The binder covered a mostly helical patch on a bacterial PaaK-like adenylate-forming protein of the phenylacetate-coenzyme A ligase family. The patch offered alanine, proline and tyrosine side chains among several acidic ones.

Target sequence: MDLDLDTALRILDVGPDARVDPDELVRAAMRWHFGPETGTPFWLRRAATLGFDPVADVRTWADLRLFPNVTDELRDVAVADLIPLGFGPHPDVVSVIESGGTTGAPKRIPLLRPFADLFSHREAGVLTAAGLGPGTHWLAMLPAGPHGAFEQVKRAASAHSRGSLVFGIDLDPRWVKKLAGAGQGVDAYVDHLLDQAAFVLLQQPVSAMRITPPVLARLTERDDLLEAVQQKIRYLVWGGASMDPEARHYYRTELLPDAVLSCRYGTTMALGAGGAERPGLDDDAPCALDPSVSPYVTLSVVDAQTGEPVPYGERGRLVVHHVSKSFLLPNNAERDTATRLEPLPGHVGDAIADVAPLAEFGGVAVVEGVY

Starting binder sequence: MDEELAREMLETLDKKAKNMEEFIKEFAKFYKKHKEKFKDKEFLESFLKFLEKQPSWSAKQLARMIKRLLKKLS

The predicted pose of the binder on its target:
Amino acid sequence: MDLDLDTALRILDVGPDARVDPDELVRAAMRWHFGPETGTPFWLRRAATLGFDPVADVRTWADLRLFPNVTDELRDVAVADLIPLGFGPHPDVVSVIESGGTTGAPKRIPLLRPFADLFSHREAGVLTAAGLGPGTHWLAMLPAGPHGAFEQVKRAASAHSRGSLVFGIDLDPRWVKKLAGAGQGVDAYVDHLLDQAAFVLLQQPVSAMRITPPVLARLTERDDLLEAVQQKIRYLVWGGASMDPEARHYYRTELLPDAVLSCRYGTTMALGAGGAERPGLDDDAPCALDPSVSPYVTLSVVDAQTGEPVPYGERGRLVVHHVSKSFLLPNNAERDTATRLEPLPGHVGDAIADVAPLAEFGGVAVVEGVY
Amino acid sequence: MDEELAREMLETLDKKAKNMEEFIKEFAKFYKKHKEKFKDKEFLESFLKFLEKQPSWSAKQLARMIKRLLKKLS
């Protein structure tokens, strides 16, 4: 029996701390996104070619696998067609987020207020659980452009503690990728970023930091910057590229022992969400990531050829599901691989470790996602 | 004996580390394997003298790391 709209909205509109049954969320999202008066124009059109009835046939979280991976189709879709009609003529759009764009047209997707607020609330909870107090100020060395990473850091910092300052150093991932492809100029660009970061690290009362592993490594060549980080930073979030376990261990135990090092994985196609590092890991443990916005954004690690889950402890292709009132993009197969881990109790889907690009060799930093 | 470790480290880093990220990865392996040596002030002082005679980029980065370790021991 199909959900009525009032029941679907009750499920979709629960507060950010409410526990939501993943299967109920999925059914409510199908009623919403595929309802003739409420649905997302893209999905309403696409329904005719799916080969199944989303409302009747997608009943559990596991049924999300029935969806084709439509992610690349979004290059040709107007952003307004990705907004559910049920938000009315004046939807509260926080921003338009872009993915890709180095070799073709970028995919553009809308970040609506309800999901933006949910995500920043959950990230604030992660910060509180990590022991960050009020008045934490941030240096964020992340892209400030259309992929939304810096905006999300600002929203999360504000949600965690009103009055937190966020100092941004803009990193252009499309430019970095172009320089890396040319085989020159990456070091000079990173030095330029670190020169800008120096004014913040040496002059402002920052105690938390967002950075990518290649930039962090280069920072350690600058004695004044490394000393400032050692003295001032108590929480360092890394992401955007993989970090070798040996390097992570050395940072954690020898270079930055007074800071909590925490990993994030995020993807533009899930509106910046993904996973956050599991607390309490041993120094030698792989970086284990739990979905921070479960059950709305969830993860699967699958065999790239069969689509079936790999055994726990084994590597596979990373698949991301986004199911919320704001946005629907299930079964998105990312370019990344990860080790499949058992989820924490109460989570649906997989936890992951050691996220790495699928086809990368030779280790140029690639910052294409929101992580 | 100590000279053998010093040469092995420099040769490995000269071959494998093309940037600071790779350098930290390889140095971290040696640091973990030989942790007691990196607490030995006499070893570190002689290693630093050896490194200061070497022209490579890796030798310069190793010297920086060794100076940091010596500072922590004092």

All structures and outcomes here were computed rather than measured, with each effect judged by comparing predicted interfaces.

The 74-residue binder met the target mainly through its second and fifth helices. Residues numbered above 200 belong to the target, and the rest to the binder. Each variant was made from the best design so far and compared with it.

The first variant was F27I+K29L, on helix 2, where Phe27 had rested on the target's Tyr250 and Lys29 on Glu246. Predicted binding was essentially unchanged, and the starting design was retained. Both new side chains kept the same partners, suggesting that neither an aromatic ring at 27 nor a positive charge at 29 was required. Elsewhere, the binder's Met65 left Tyr250 and Lys72 lost its salt bridge to Glu254.

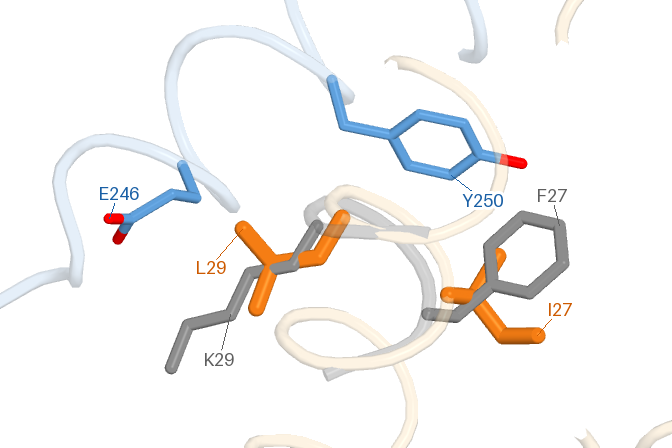
F27I+K29L beside Glu246 and Tyr250, with old side chains in gray, new ones in orange and target residues in blue. Each close-up shows one of several predicted models, with close polar atoms joined by dashes; the text follows the consensus of the predictions, so the two can differ.

F27N+A28I changed Phe27 again, along with Ala28, which had sat against the target's Glu246 and Tyr250. This variant ranked far worse, and the model could not place it reliably. Asparagine may have been too polar for the tyrosine ring, or branched isoleucine too bulky for alanine's space.

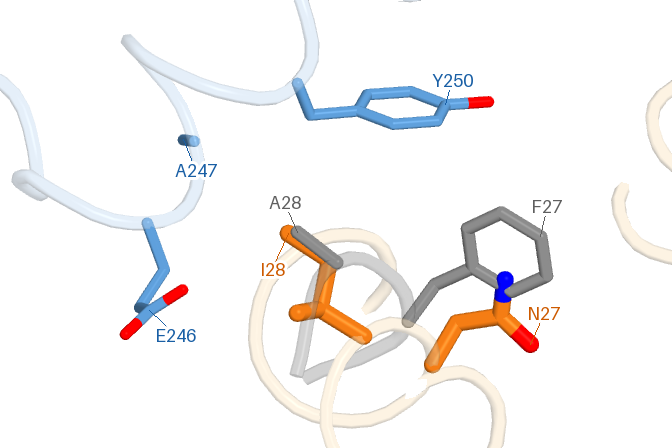
F27N+A28I near the target's Glu246, Ala247 and Tyr250.

E21N+A28S replaced the same alanine and also Glu21, which had touched the target's Pro214 and Ala217. Predicted binding improved, and both swaps were carried forward. Asn21 kept Pro214 and Ser28 kept Glu246, while Ile24 gained Tyr250, Leu69 reached Glu254 and Met65 left Tyr250. Removing a negative charge may have suited this acidic surface, and serine was probably small enough to fit, but neither swap was tested alone.

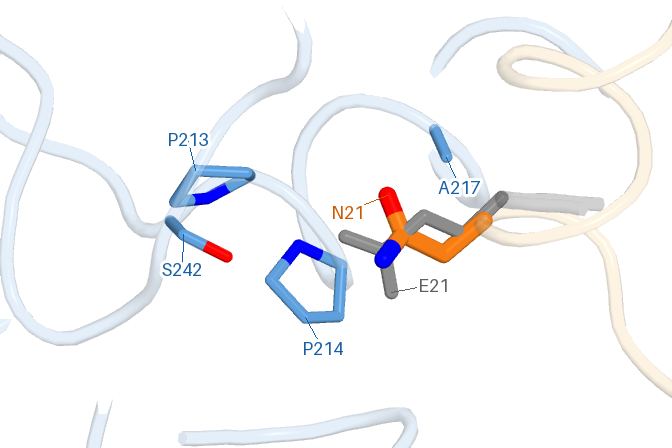
E21N beside the target's Pro213, Pro214 and Ala217.

In M20Q+R64N, the outgoing Met20 had lain across the target's Ala217, Arg218 and Glu221, and Arg64 had leaned on Glu221. The variant underperformed in silico and was dropped. Gln20 kept all of methionine's partners and added a hydrogen bond to Thr220, but Asn64 found no lasting contact. On Tyr250, Met65 returned and Ile24 slipped away. The new hydrogen bond perhaps did not repay the loss of nonpolar packing and arginine's reach.

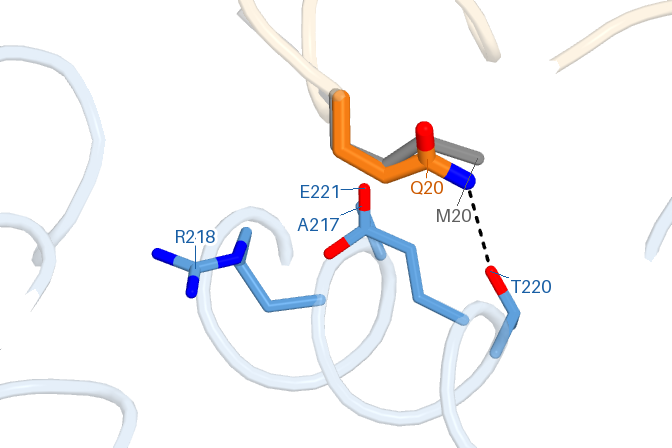
M20Q among the target's Ala217, Arg218, Thr220 and Glu221.

Next came I24L+R68K. Ile24 had nestled against the target's Ala217, Tyr250 and Tyr251, while Arg68 had hydrogen-bonded to the Thr220 backbone, paired with Asp223 and touched Leu226. Predicted binding was sharply reduced. Leu24 reached only Ala217, and Lys68 kept Asp223 and Leu226 but lost the backbone bond. Arg64 took up that bond and also paired with Asp223, while Lys25 lost its salt bridge to Asp244. Since the contacts of Arg68 were largely replaced, the likelier cause was that leucine, branching farther from the backbone than isoleucine, fitted the tyrosines poorly.

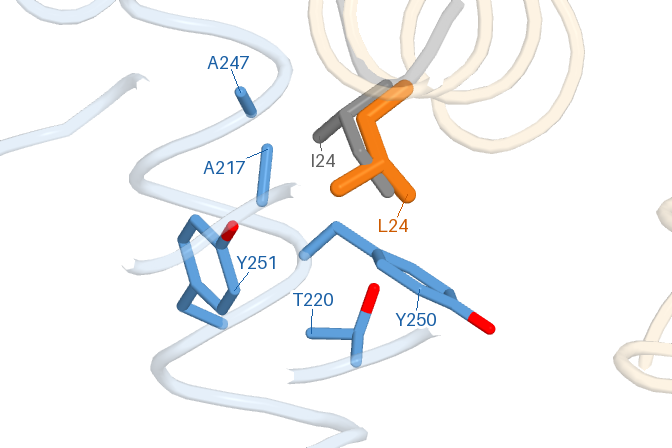
I24L with the target's Ala217, Ala247, Tyr250 and Tyr251.

Y31K+R64K altered Tyr31, which had lain against the target's Tyr250 and hydrogen-bonded to Glu254, and Arg64, the neighbour of Glu221. By the model, this variant was far less likely to bind. Lys31 formed a salt bridge with Glu254 but missed Tyr250, and Lys64 bonded to the Glu221 backbone. Met65 regained Tyr250, but contacts from Met20 to Arg218, Asn21 to Pro214 and Leu69 to Glu254 disappeared. A charge pair was apparently a poor substitute for a ring that both packed and hydrogen-bonded, though the second swap may have contributed.

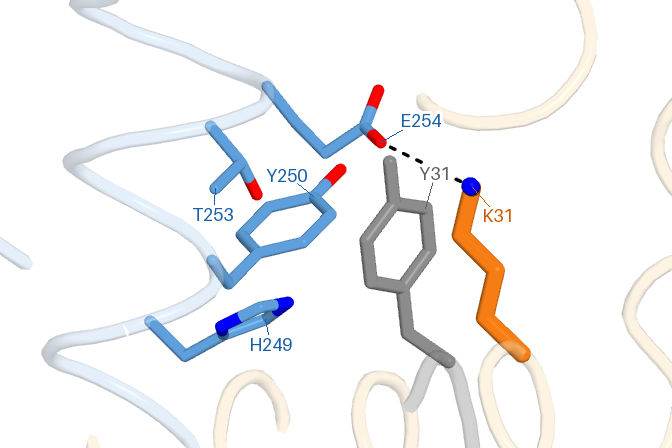
Y31K facing the target's His249, Tyr250, Thr253 and Glu254.

R64H+L69M lay on helix 5, where Arg64 had touched the target's Glu221 and Leu69 had touched Glu254. It outperformed the best design so far in silico and took its place. His64 packed against Asp223 and hydrogen-bonded to it, and Met69 stayed on Glu254. On helix 2, Ser28 gained Tyr250 and a hydrogen bond to the Ala247 backbone, while Tyr31 reached His249. Together, the swaps seemed to seat both helices more closely.

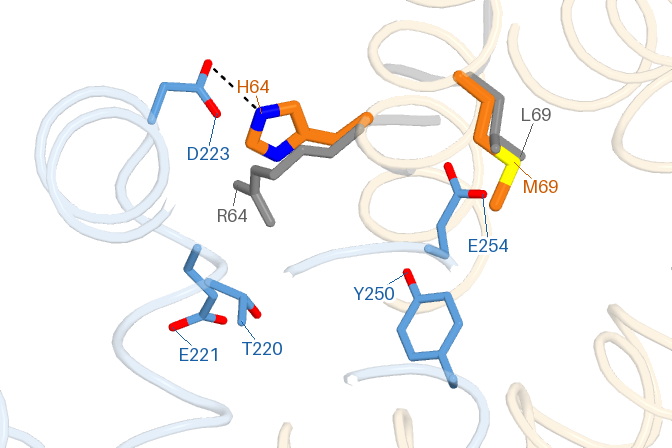
R64H+L69M with the target's Glu221, Asp223, Tyr250 and Glu254.

K35L+R68Q exchanged Lys35, which had reached from helix 3 to the target's His249, and Arg68, with its links to Thr220, Asp223 and Leu226. The variant ranked about the same and was not kept. Leu35 only grazed His249, and Gln68 scarcely met Asp223. The contacts did not explain why so much could be lost at no apparent cost, but Arg68 seemed less important than it looked.

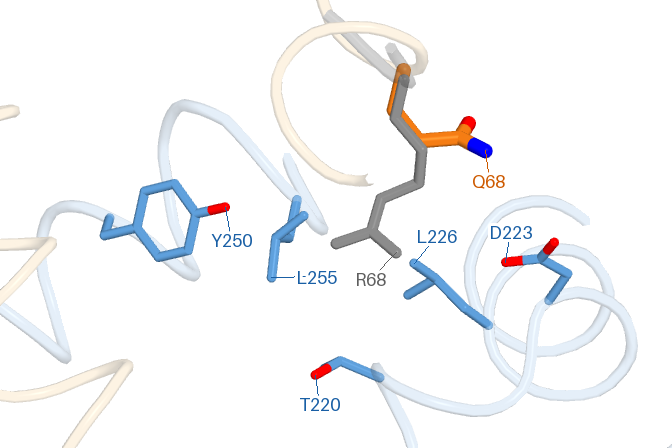
R68Q near the target's Thr220, Asp223 and Leu226.

F27S+H64N replaced two rings, Phe27 on the target's Tyr250 and His64 on Asp223. Predicted binding was reduced. Neither Ser27 nor Asn64 held a consistent contact, probably because both were too short. Either loss could have been responsible.

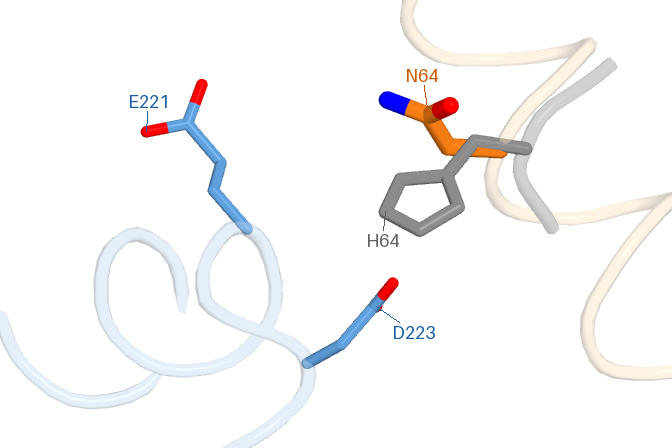
H64N beside the target's Glu221 and Asp223.

R68M+K72A changed Arg68, the partner of the target's Thr220, Asp223 and Leu226, and Lys72, which had held Glu254 through a salt bridge and a backbone hydrogen bond. The variant underperformed badly in silico, with no dependable bound arrangement. Since glutamine had been tolerated at 68, suspicion fell on Ala72, or on removing two positive charges at once opposite an acidic surface.

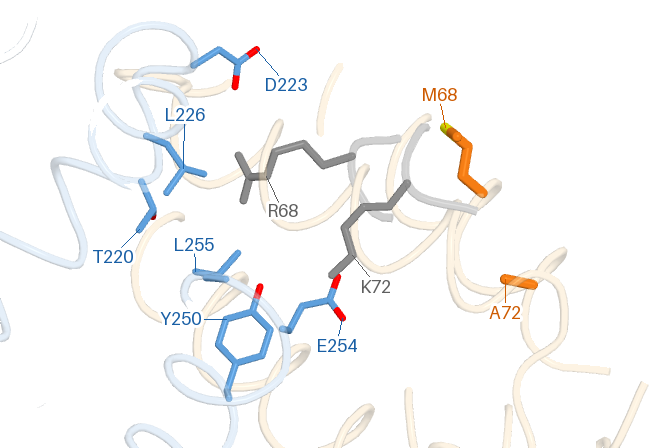
R68M+K72A laid onto the earlier design's pose, near the target's Thr220, Asp223, Leu226 and Glu254.

Y31L+K32E returned to helix 2. Tyr31 had contacted the target's His249, Tyr250 and Glu254, and Lys32 had touched His249 and formed a salt bridge with Asp284. This pair ranked far worse, and its position on the target was uncertain. Leucine could not supply tyrosine's hydrogen bond, and glutamate would be expected to repel Asp284, so both swaps were plausible causes.

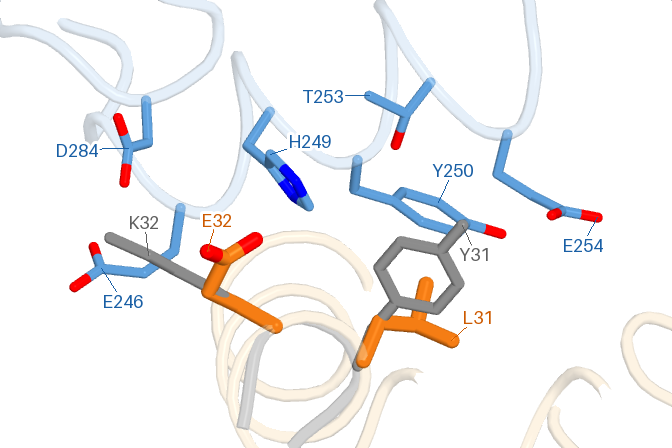
Y31L+K32E overlaid on the earlier design's pose, with the target's His249, Tyr250, Glu254 and Asp284.

K35T+K72D replaced the lysines that had met the target's His249 and Glu254, respectively. Predicted binding fell steeply, and no trustworthy complex emerged. Position 35 had already accepted leucine, and the first variant had lost the Lys72 salt bridge without harm. Repulsion between Asp72 and Glu254, or the overall loss of positive charge, was therefore a likelier reason than the missing bridge alone.

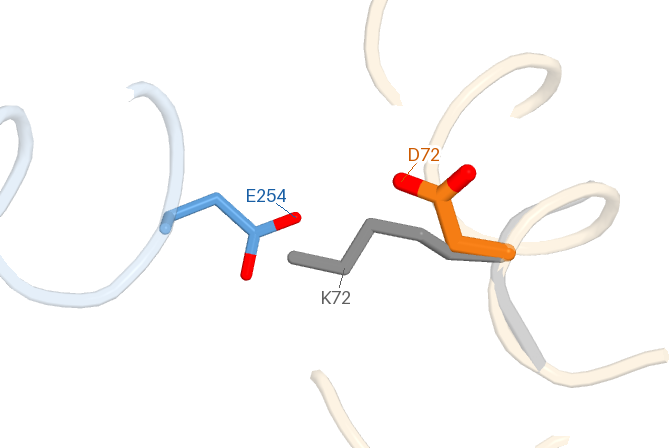
K72D placed on the earlier design's pose, opposite the target's Glu254.

In S28H+R68K, the outgoing Ser28 had sat against the target's Glu246 and Tyr250 and bonded to the Ala247 backbone, while Arg68 had engaged Thr220, Asp223 and Leu226. The model judged the variant far less likely to bind and gave it no clear placement. Histidine, like isoleucine before it, probably crowded position 28. Lys68 could not be cleared, however, since both variants carrying it had fared badly.

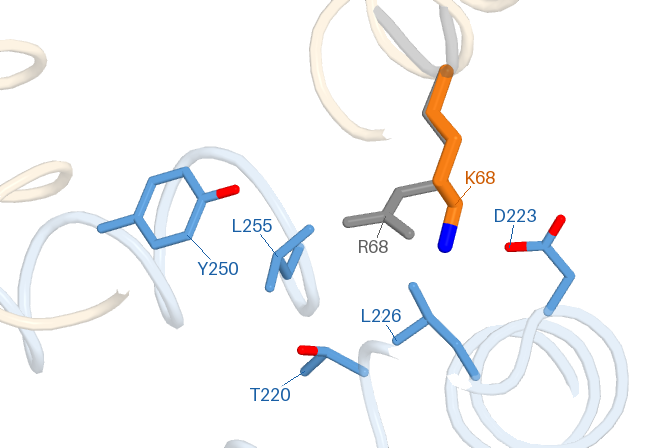
R68K superimposed on the earlier design's pose, by the target's Thr220, Asp223 and Leu226.

K32Y+M65H changed Lys32, which had met the target's His249 and Asp284, and Met65, which had rested on Tyr250. It ranked better, and both swaps were kept. Tyr32 spread over Glu246, His249 and Asp284, with a hydrogen bond to Asp284 replacing the salt bridge. His65 both touched Tyr250 and hydrogen-bonded to it. Ser28 added packing against Ala247, His64 against Glu221 and Met69 against Tyr250, although Lys25 lost its bridge to Asp244. Rings with polar groups probably suited this mixed surface, but their separate contributions were unknown.

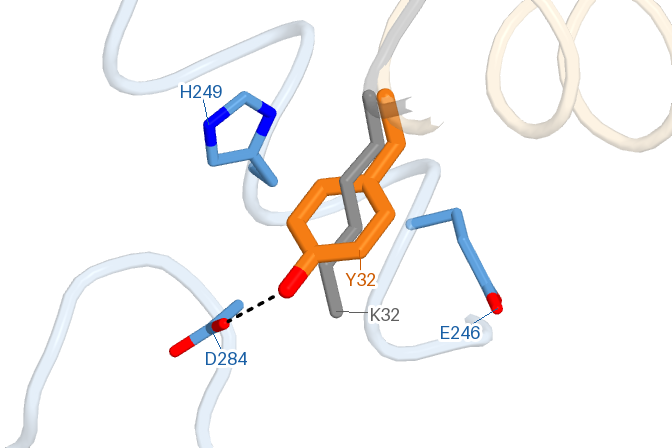
K32Y alongside the target's Glu246, His249 and Asp284.

That variant was the best overall. It carried E21N+A28S+K32Y+R64H+M65H+L69M, ranked far better than the start and had a confidently predicted interface.

Final binder sequence: MDEELAREMLETLDKKAKNMNEFIKEFSKFYYKHKEKFKDKEFLESFLKFLEKQPSWSAKQLAHHIKRMLKKLS

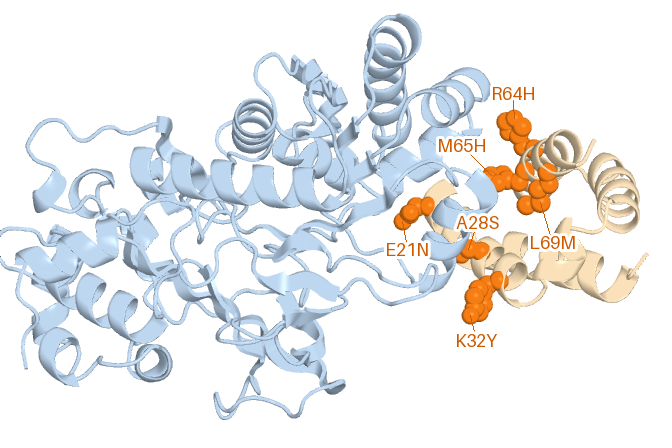
The whole final complex, with the target in pale blue, the binder in pale orange and side chains that differ from the start as orange spheres.

Taken together, the predictions favored a binder that surrounded the target's Tyr250 and offered hydrogen bonds to the acidic residues nearby, though paired swaps left each preference an inference. On helix 2, that meant methionine at 20, neutral asparagine at 21, isoleucine at 24, a hydrophobic side chain at 27, a small one at 28, and tyrosines at 31 and 32 reaching Glu254 and Asp284. On helix 5, it meant histidines at 64 and 65 for Asp223 and Tyr250, methionine at 69 and lysine at 72 beside Glu254. Positions 29 and 35 tolerated leucine, and 68 tolerated glutamine. The predictions argued against leucine at 24, small polar residues at 27, bulk at 28, loss of the ring at 31, acidic residues at 32 or 72, and stripping positive charge from 68 and 72 together.